# Mutating a minibinder against a TetR/AcrR ligand-binding domain

The target was the C-terminal ligand-binding domain of an actinomycete TetR/AcrR family transcriptional regulator.

Target sequence: MESAASELDWDADFFAALRTLTAARVRYFYDHPLERAMTAAANLEHDPVARTAVREVVNDDYLAVLRPLIERAVDTGQLSGDTDTDALLSLLLVTLPHIALAPHIRGLDPLLGLADGDANHAVENAQRLITSLLQPHRTDEQDLRTVI

The site was a mostly helical surface, where the target's nonpolar L34, A37, M38, V49, A50, A53, V54, V57 and V58 lay among the acidic E35, E45, D47, E56, D60 and D61. The binder was a 67-residue minibinder.

Starting sequence: SNEENKRRVTNFVLQVARKAGGKLSKRWFRDLAEQLIREVIPDDEEVEEFLKEFEKKLDPVLEELAS

Predicted complex (target, then binder):
Amino acid sequence: MESAASELDWDADFFAALRTLTAARVRYFYDHPLERAMTAAANLEHDPVARTAVREVVNDDYLAVLRPLIERAVDTGQLSGDTDTDALLSLLLVTLPHIALAPHIRGLDPLLGLADGDANHAVENAQRLITSLLQPHRTDEQDLRTVI
Amino acid sequence: SNEENKRRVTNFVLQVARKAGGKLSKRWFRDLAEQLIREVIPDDEEVEEFLKEFEKKLDPVLEELAS
């Protein structure tokens, strides 16, 4: 995850970079069954001690990459100054593993059809999800950018 | 490669063991390592050899957590 994120120009357009990272995560799980299985273990484990331990290992990778990027996007005015960084991070920690797994786990996504097509279909629908999720936090277009 | 995948599974499961703080059994960690490695190694004999080597690395971690 870190190397894919480091190749993107987050300062130029945080939202475009996040959409591209989303696409990269979705495509990565098609070619990397081990990473997919580790992520599934974090999401599907029923023993609460085990679930907490596995999720903490998996989430540490996401937090290490995403927290500084979100904080910088707020500092540079791409995200609203009112952005609750912890809430947005929590939402991304739920959402990004889910959209990467859903093409491979029938029933995980009942609405977006992530498992219904090929990798391109999954990427397109995942990018719609991430765009909709982030819309309230952006200063898109000149008029919307002045609201904060 | 199989060797890179073995290293990744080992590192992942040992990190989980440290986060669990000694609260999960050795058998549970062996079962997790097996579940993960079988995603990328189909040969039963190679999996069994991996799990033996994995347990040698797991033992000192669990002993440290118990002390």
């Amino acid at each position: 995850m870190e190397s894919a994120a480091s190749e993107l120009d987050w300062d130029a357009d945080f939202f475009a970079a996040l959409r591209t990272l989303t696409a990269a995560r979705v495509r990565y799980f098609y070619d990397h069954p081990l990473e997919r299985a580790m992520t599934a273990a974090a999401n599907l484990e029923h023993d609460p001690v085990a679930r907490t331990a596995v999720r903490e290992v998996v989430n540490d990778d996401y937090l290490a990459v995403l927290r500084p990027l979100i904080e910088r996007a707020v500092d540079t005015g791409q995200l609203s100054g009112d952005t609750d960084t912890d809430a947005l991070l929590s939402l991304l920690l739920v959402t990004l593993p889910h959209i990467a797994l859903a093409p491979h786990i029938r029933g995980l996504d009942p609405l977006l059809g992530l498992a219904d097509g090929d990798a391109n279909h999954a990427v397109e629908n995942a990018q719609r999800l991430i765009t909709s999720l982030l819309q309230p936090h952006r200063t898109d277009e000149q008029d919307l950018r002045t609201v904060i | 490669s199989n060797e890179e995948n073995k290293r990744r599974v080992t590192n992942f499961v040992l990190q989980v063991a440290r986060k669990a703080g000694g609260k999960l059994s050795k058998r549970w960690f062996r079962d997790l390592a097996e579940q993960l490695i079988r995603e990328v190694i189909p040969d039963d004999e190679e999996v069994e050899e991996f799990l033996k080597e994995f347990e040698k690395k797991l033992d000192p971690v669990l002993e440290e957590l118990a002390s």

It faced the site with its first two helices and the loop between them. Each step mutated the baseline, the best design up to that point. All structures and binding effects described here, however plausible, were computed and not measured.

## Step 1: F12->L and L24->F

With F12->L and L24->F, the design underperformed the baseline in silico. In the binder's first helix, F12 had spanned the target's M38, V57 and V58, whereas leucine reached only L34. In the loop, F24 kept the target's V49 and A50 and added D47, a poor partner for a nonpolar ring. Losing the aromatic bridge at position 12 was the likelier cost, and neither mutation was kept.

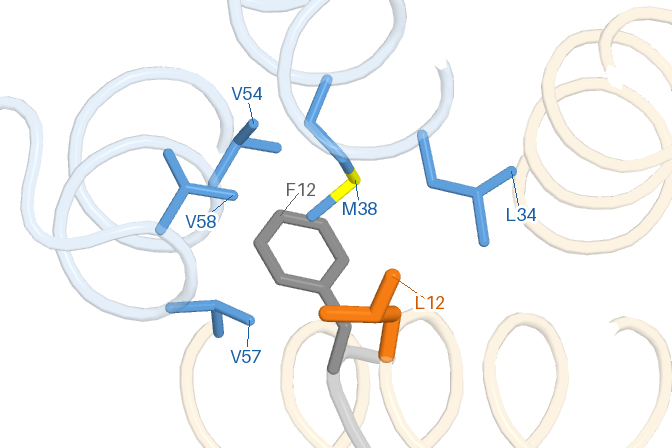
Binder F12->L, with the old side chain gray, the new one orange, and target L34, M38, V54, V57 and V58 blue. In every panel, a dashed line is a polar contact in that particular model; the text counts only contacts that most of the models share.

## Step 2: K23->L and W28->R

K23->L and W28->R left predicted affinity about the same. The binder's loop residue 23 still rested against target V49. In the second helix, R28 exchanged tryptophan's contact with target A50 for a salt bridge to E45, perhaps an even trade. The baseline stood.

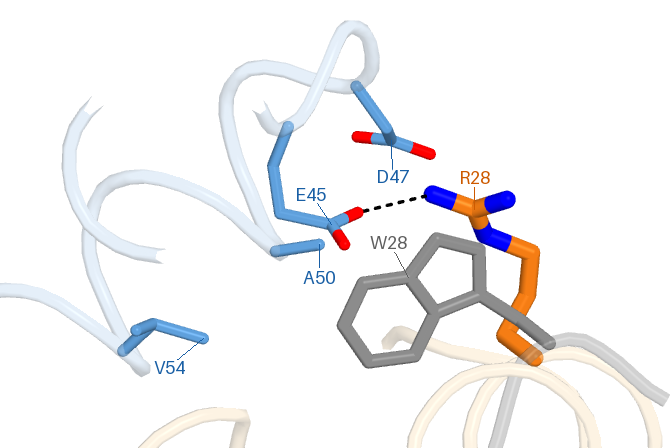
Binder W28->R near target E45, D47, A50 and V54.

## Step 3: Q15->F and V16->K

The design carrying Q15->F and V16->K was predicted to bind far more weakly. In the first helix, Q15 had touched target V57, and V16 had nestled among A53, V54 and V57. The mutant could not be placed reliably on the target, so its contacts were unknown, although burying a lysine in that nonpolar patch would plausibly be costly. Both mutations were discarded.

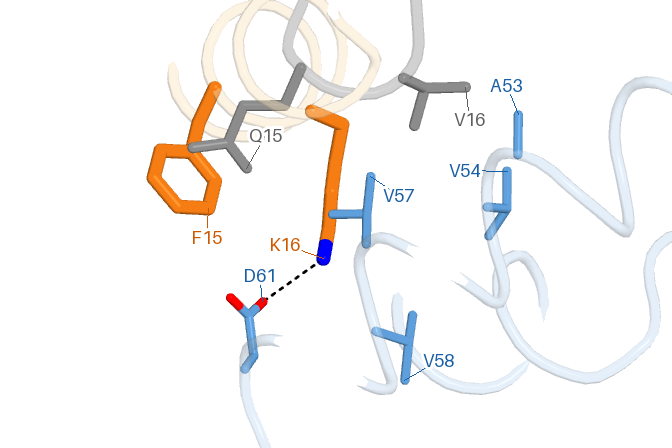
Binder V16->K and Q15->F with target A53, V54, V57, V58 and D61.

## Step 4: R8->M and Q15->R

Together, R8->M and Q15->R outperformed the baseline in silico. In the first helix, M8 gave up arginine's salt bridge to target E35 but lay against both L34 and E35. R15 kept the contact with target V57, hydrogen-bonded to its backbone and formed a salt bridge with D61. Arginine's long stem and charged tip seemed well suited to this border between nonpolar and acidic surface. The pair entered the baseline.

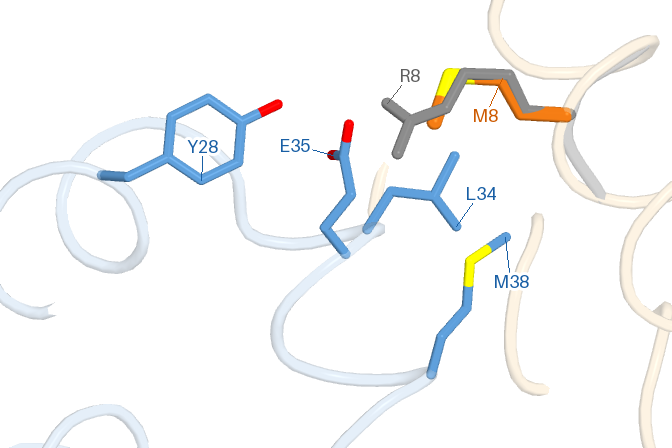
Binder R8->M beside target Y28, L34, E35 and M38.

## Step 5: M8->K and K23->E

Little change in affinity was expected from M8->K and K23->E. Binder K8 touched target L34 and restored the salt bridge to E35, while E23 only grazed V49. This tolerance of lysine hinted that the previous gain owed more to R15 than to M8. The baseline was retained.

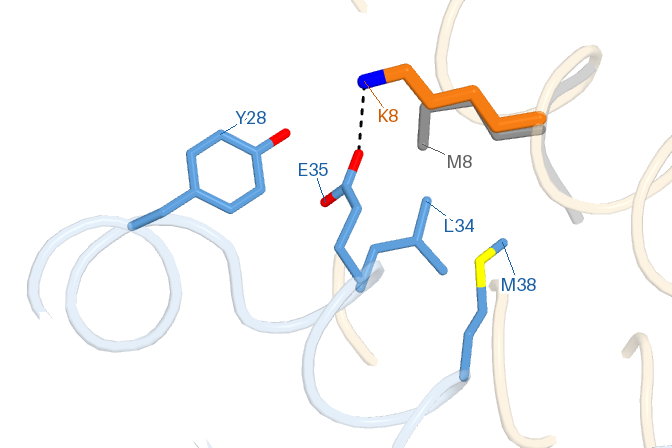
Binder M8->K beside target Y28, L34, E35 and M38.

## Step 6: K23->R and K52->R

The conservative pair K23->R and K52->R performed on a par with the baseline in silico. Binder R23 met target V49 as lysine had, and position 52, in the third helix, had no lasting contact with the target in either form. Neither was adopted at this step.

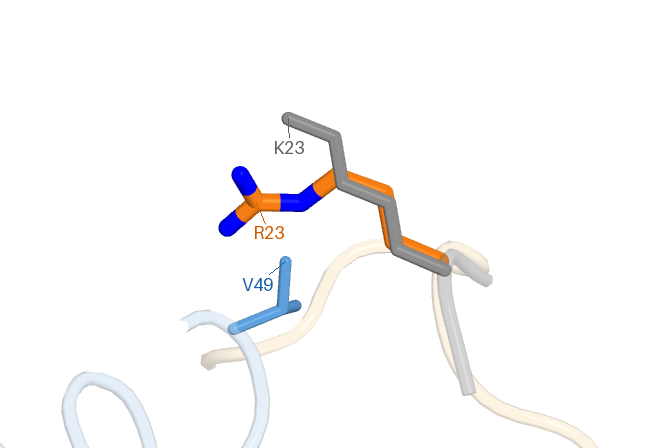
Binder K23->R next to target V49.

## Step 7: F12->G and K19->A

F12->G and K19->A were expected to reduce affinity sharply. Glycine removed the ring that had covered target M38, V57 and V58, and probably made the first helix less stable. Alanine removed a side chain that had run along target A53 and E56 to pair with D60. No dependable binding arrangement emerged, and the mutations were dropped.

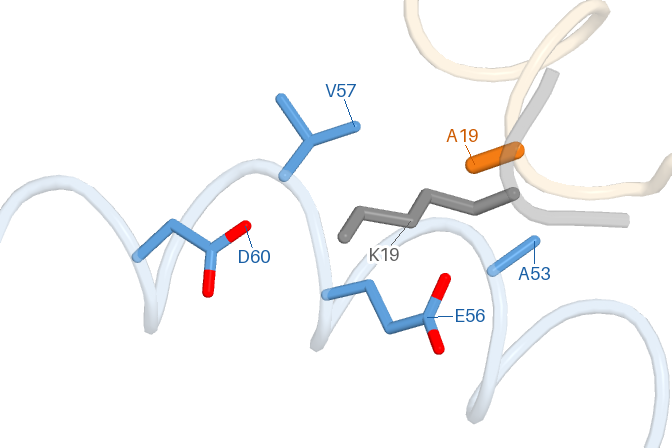
Binder K19->A with target A53, E56, V57 and D60.

## Step 8: M8->K and F12->I

Combining M8->K with F12->I gave a design that greatly underperformed in silico and was set aside. Binder K8 again paired with target E35, but I12 held only M38, losing V57 and V58. Since K8 had been tolerated in step 5, isoleucine was the probable cause: it was nonpolar, but apparently too short to replace the ring.

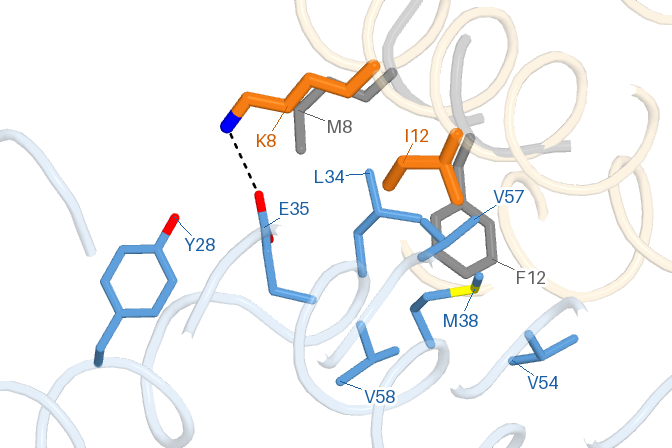
Binder F12->I and M8->K with target Y28, L34, E35, M38, V54, V57 and V58.

## Step 9: V9->T and Q35->R

With V9->T and Q35->R, the binder was predicted to bind more tightly. In the first helix, T9 merely brushed target L34 and M38, where valine had sat firmly against L34. In the second, R35 replaced a glutamine that had no stable partner and formed a salt bridge with target E45. Binder E39 also gained target P33, while M8 lost L34. The salt bridge offered the readiest explanation, though it was not tested alone. Both mutations were carried forward.

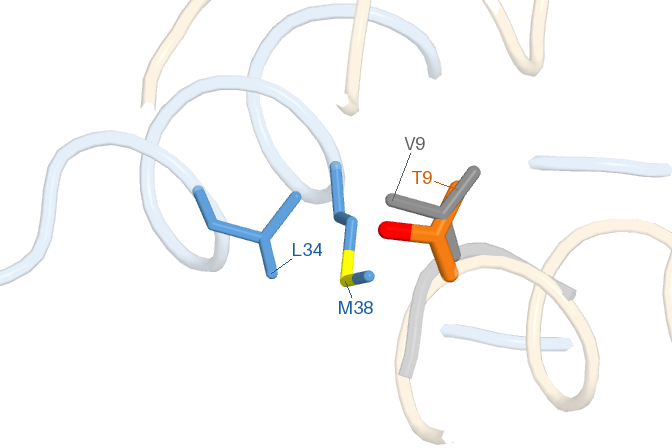
Binder V9->T near target L34 and M38.

## Step 10: R15->E and V40->P

A large loss of affinity was expected from R15->E and V40->P. Binder E15 still touched target V57 but lost the backbone hydrogen bond and the bridge to D61, bringing negative charge to an acidic edge. P40 kept the contact with target L34, yet proline may have distorted the second helix. The baseline stayed in place.

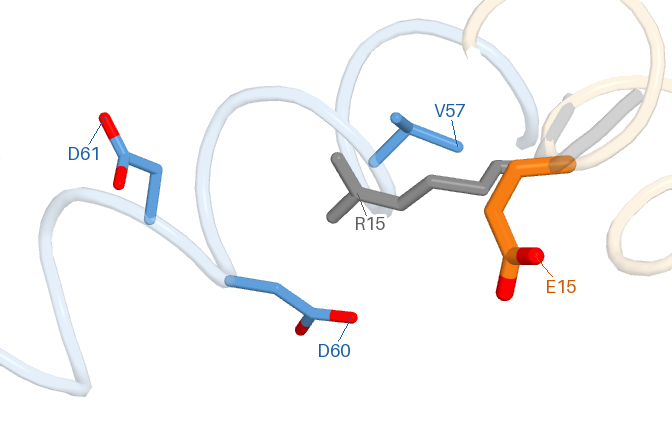
Binder R15->E with target V57, D60 and D61.

## Step 11: F12->M and V16->S

The F12->M and V16->S mutant was predicted to bind much more weakly. Binder M12 lay against target L34 and M38, away from V57 and V58, and the small, polar S16 only skimmed M38, A53, V54 and V57. Added contacts from binder M8 to target L34 and from V40 to P33 apparently could not make up for the thinner nonpolar centre. Neither mutation was kept.

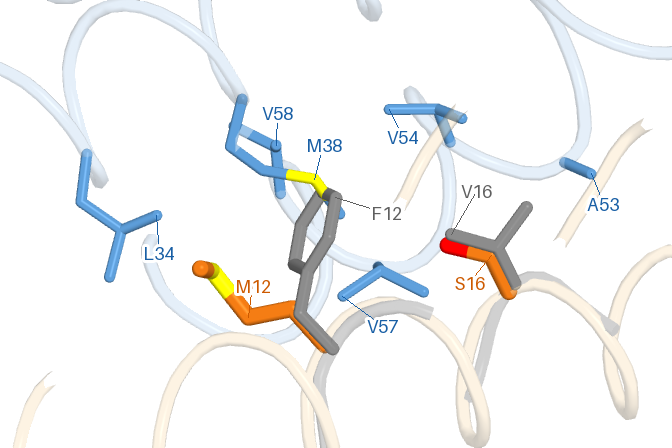
Binder F12->M and V16->S with target L34, M38, A53, V54, V57 and V58.

## Step 12: N5->D and E39->R

N5->D and E39->R made no clear difference in silico. Early in the first helix, D5 touched target L34 as asparagine had. In the second, R39 kept target A37, lost P33 and approached the like-charged R36. Any repulsion seemed mild, perhaps because solvent screened it. The baseline was unchanged.

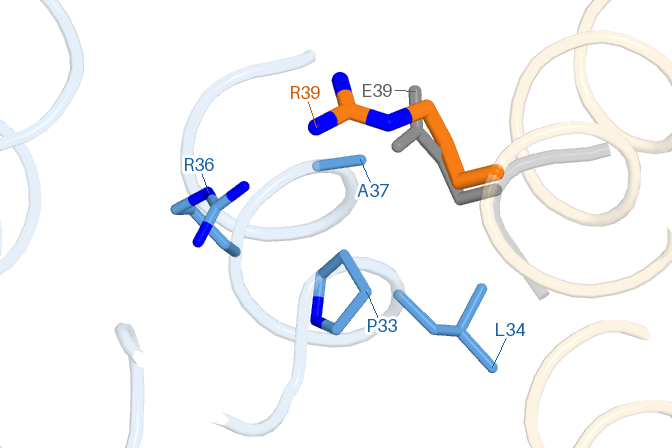
Binder E39->R near target P33, L34, R36 and A37.

## Step 13: R15->M and L36->N

The pair R15->M and L36->N underperformed by a wide margin in silico. Binder M15 retained target V57 but could make neither of arginine's polar bonds. In the second helix, L36 had covered target A37 and M38; asparagine kept A37 and hydrogen-bonded to the M38 backbone, but offered less nonpolar surface. Binder F12 also lost target V58, although M8 regained L34. Either mutation could have been responsible, and both were rejected.

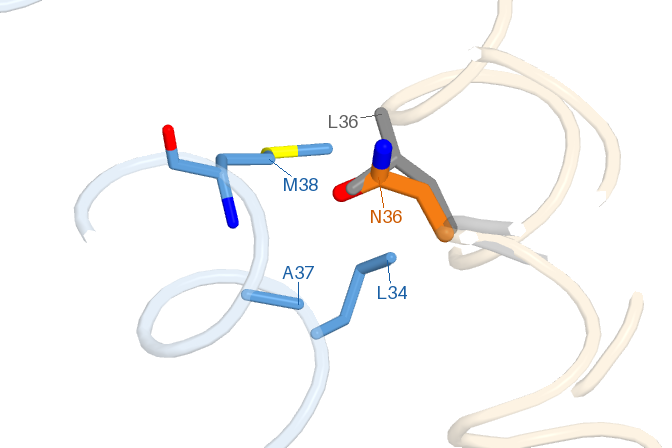
Binder L36->N with target L34, A37 and M38.

## Step 14: R15->K and R35->E

R15->K with R35->E was expected to reduce affinity. Binder K15 stayed positive and touched target V57, but made neither the backbone hydrogen bond nor the bridge to D61. Binder E35 no longer engaged target E45, and E39 lost P33. The missing salt bridges plausibly explained the decline, so the baseline kept both arginines.

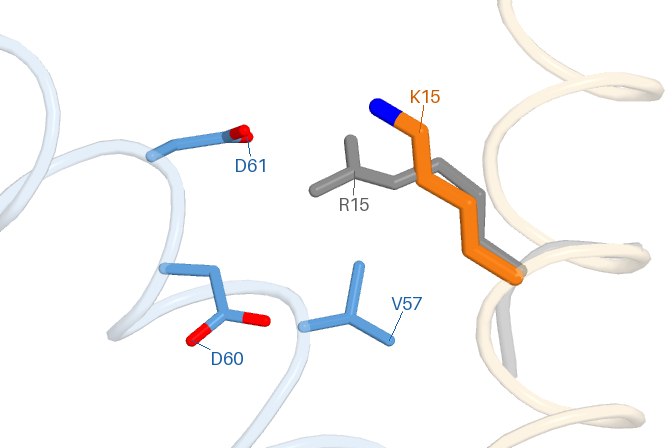
Binder R15->K with target V57, D60 and D61.

## Step 15: K19->E and V40->L

After K19->E and V40->L, the design was predicted to bind far more weakly. Binder E19 still lay along target A53 and E56, but lost the bridge to D60 and placed its negative charge near that of E56. L40 added target P33 to its L34 contact, while binder E39 lost P33. Charge reversal was the more convincing cause, and the pair was abandoned.

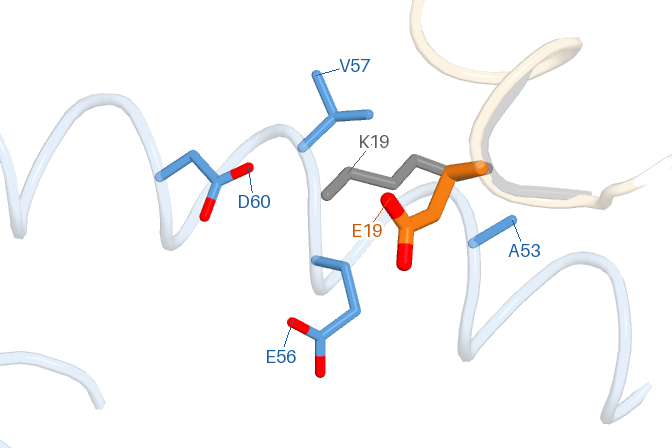
Binder K19->E with target A53, E56, V57 and D60.

## Step 16: F12->D and W28->H

F12->D and W28->H underperformed severely in silico. Binder D12 kept only target M38, putting a carboxylate on a nonpolar surface. W28 had by now been touching target E45 as well as A50, whereas histidine made just glancing contact with D47. Binder M8 also lost target E35. The result fitted the earlier losses on replacing F12, and the baseline stood.

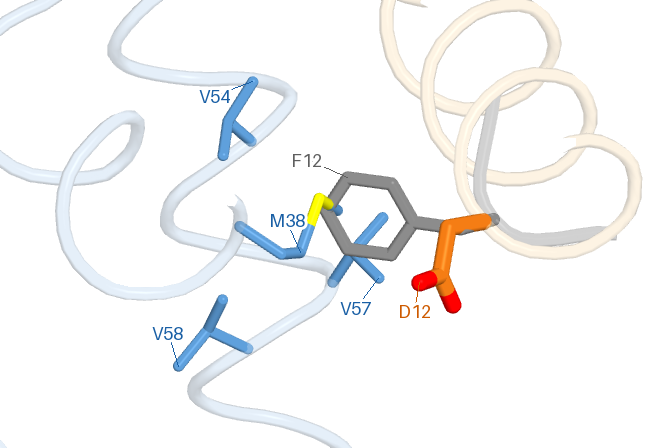
Binder F12->D with target M38, V54, V57 and V58.

## Step 17: R15->K and W28->F

With R15->K and W28->F, the design was predicted to bind about as tightly as the baseline, which was retained. Binder F28 preserved the contacts with target E45 and A50, while K15 again lacked arginine's polar bonds. Unless F28 compensated in a way the contacts did not show, positive charge at position 15 was largely sufficient. That pointed to R35->E as the main cost in step 14.

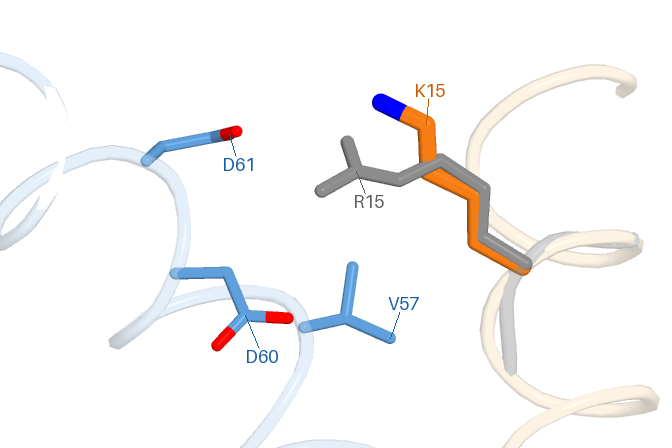
Binder R15->K beside target V57, D60 and D61.

## Step 18: K23->R and L32->F

K23->R and L32->F were expected to enhance affinity. Binder R23 kept the contact with target V49. In the second helix, L32 had scarcely reached target A41, but phenylalanine settled against A41, E45 and V54, and binder F12 gained V54 too. Because K23->R had made no evident difference in step 6, the larger ring probably supplied the gain by filling spare room. Both mutations joined the baseline.

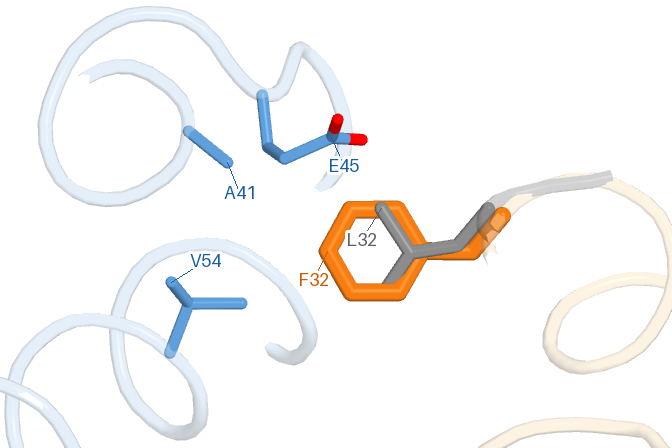
Binder L32->F with target A41, E45 and V54.

## Step 19: R15->K and V16->R

The design with R15->K and V16->R was predicted to bind much more weakly. Binder K15 touched only target V57. R16 kept target V54 and V57 but lost A53, and the neighbouring F12 came away from V54, V57 and V58. As K15 had been tolerated in step 17, the bulky, charged R16 had probably disrupted the nonpolar centre. Neither mutation was kept.

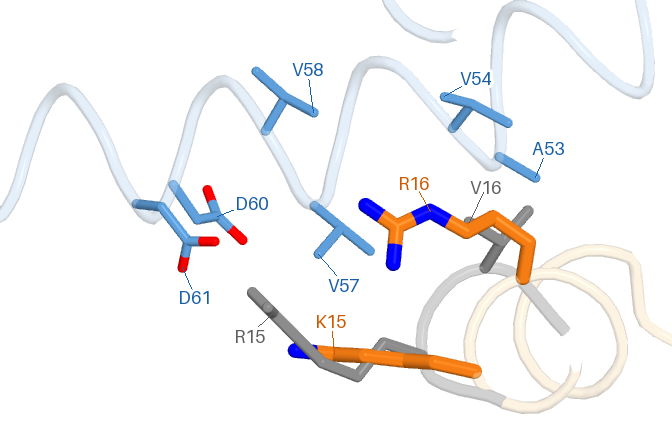
Binder V16->R and R15->K with target A53, V54, V57, V58, D60 and D61.

## What the predictions favored

The best design came from step 18 and carried R8->M, V9->T, Q15->R, K23->R, L32->F and Q35->R. It far outperformed the starting design in silico, and its interface was modelled with confidence.

Final sequence: SNEENKRMTTNFVLRVARKAGGRLSKRWFRDFAERLIREVIPDDEEVEEFLKEFEKKLDPVLEELAS

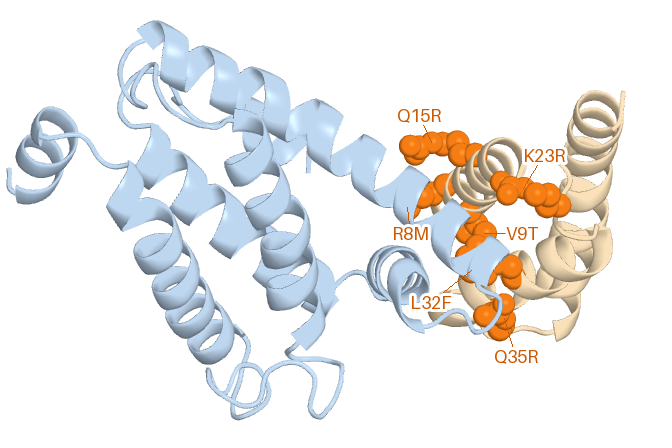
The final complex, with the target pale blue, the binder pale orange, and side chains that differ from the start as orange spheres.

The predictions favored a closely fitted nonpolar centre. Binder F12 spanned target M38, V54, V57 and V58, and every design that replaced it underperformed. Position 16 suited a compact nonpolar residue such as valine against target A53, V54 and V57. An aromatic ring at position 32 appeared to complete the centre, with L36 covering target A37 and M38.

Around that centre, the predictions favored positive side chains facing the target's acids: arginine, or possibly lysine, at position 15 near D61, K19 near D60, and R35 near E45. Binder positions 5, 8, 23, 28 and 39 accepted at least some substitutions. Since mutations came in pairs, these assignments remained inferences. The features to avoid were smaller or non-aromatic residues at 12, polar or charged residues at 16, acidic residues at 15, 19 or 35, and probably a polar residue at 36 or proline at 40.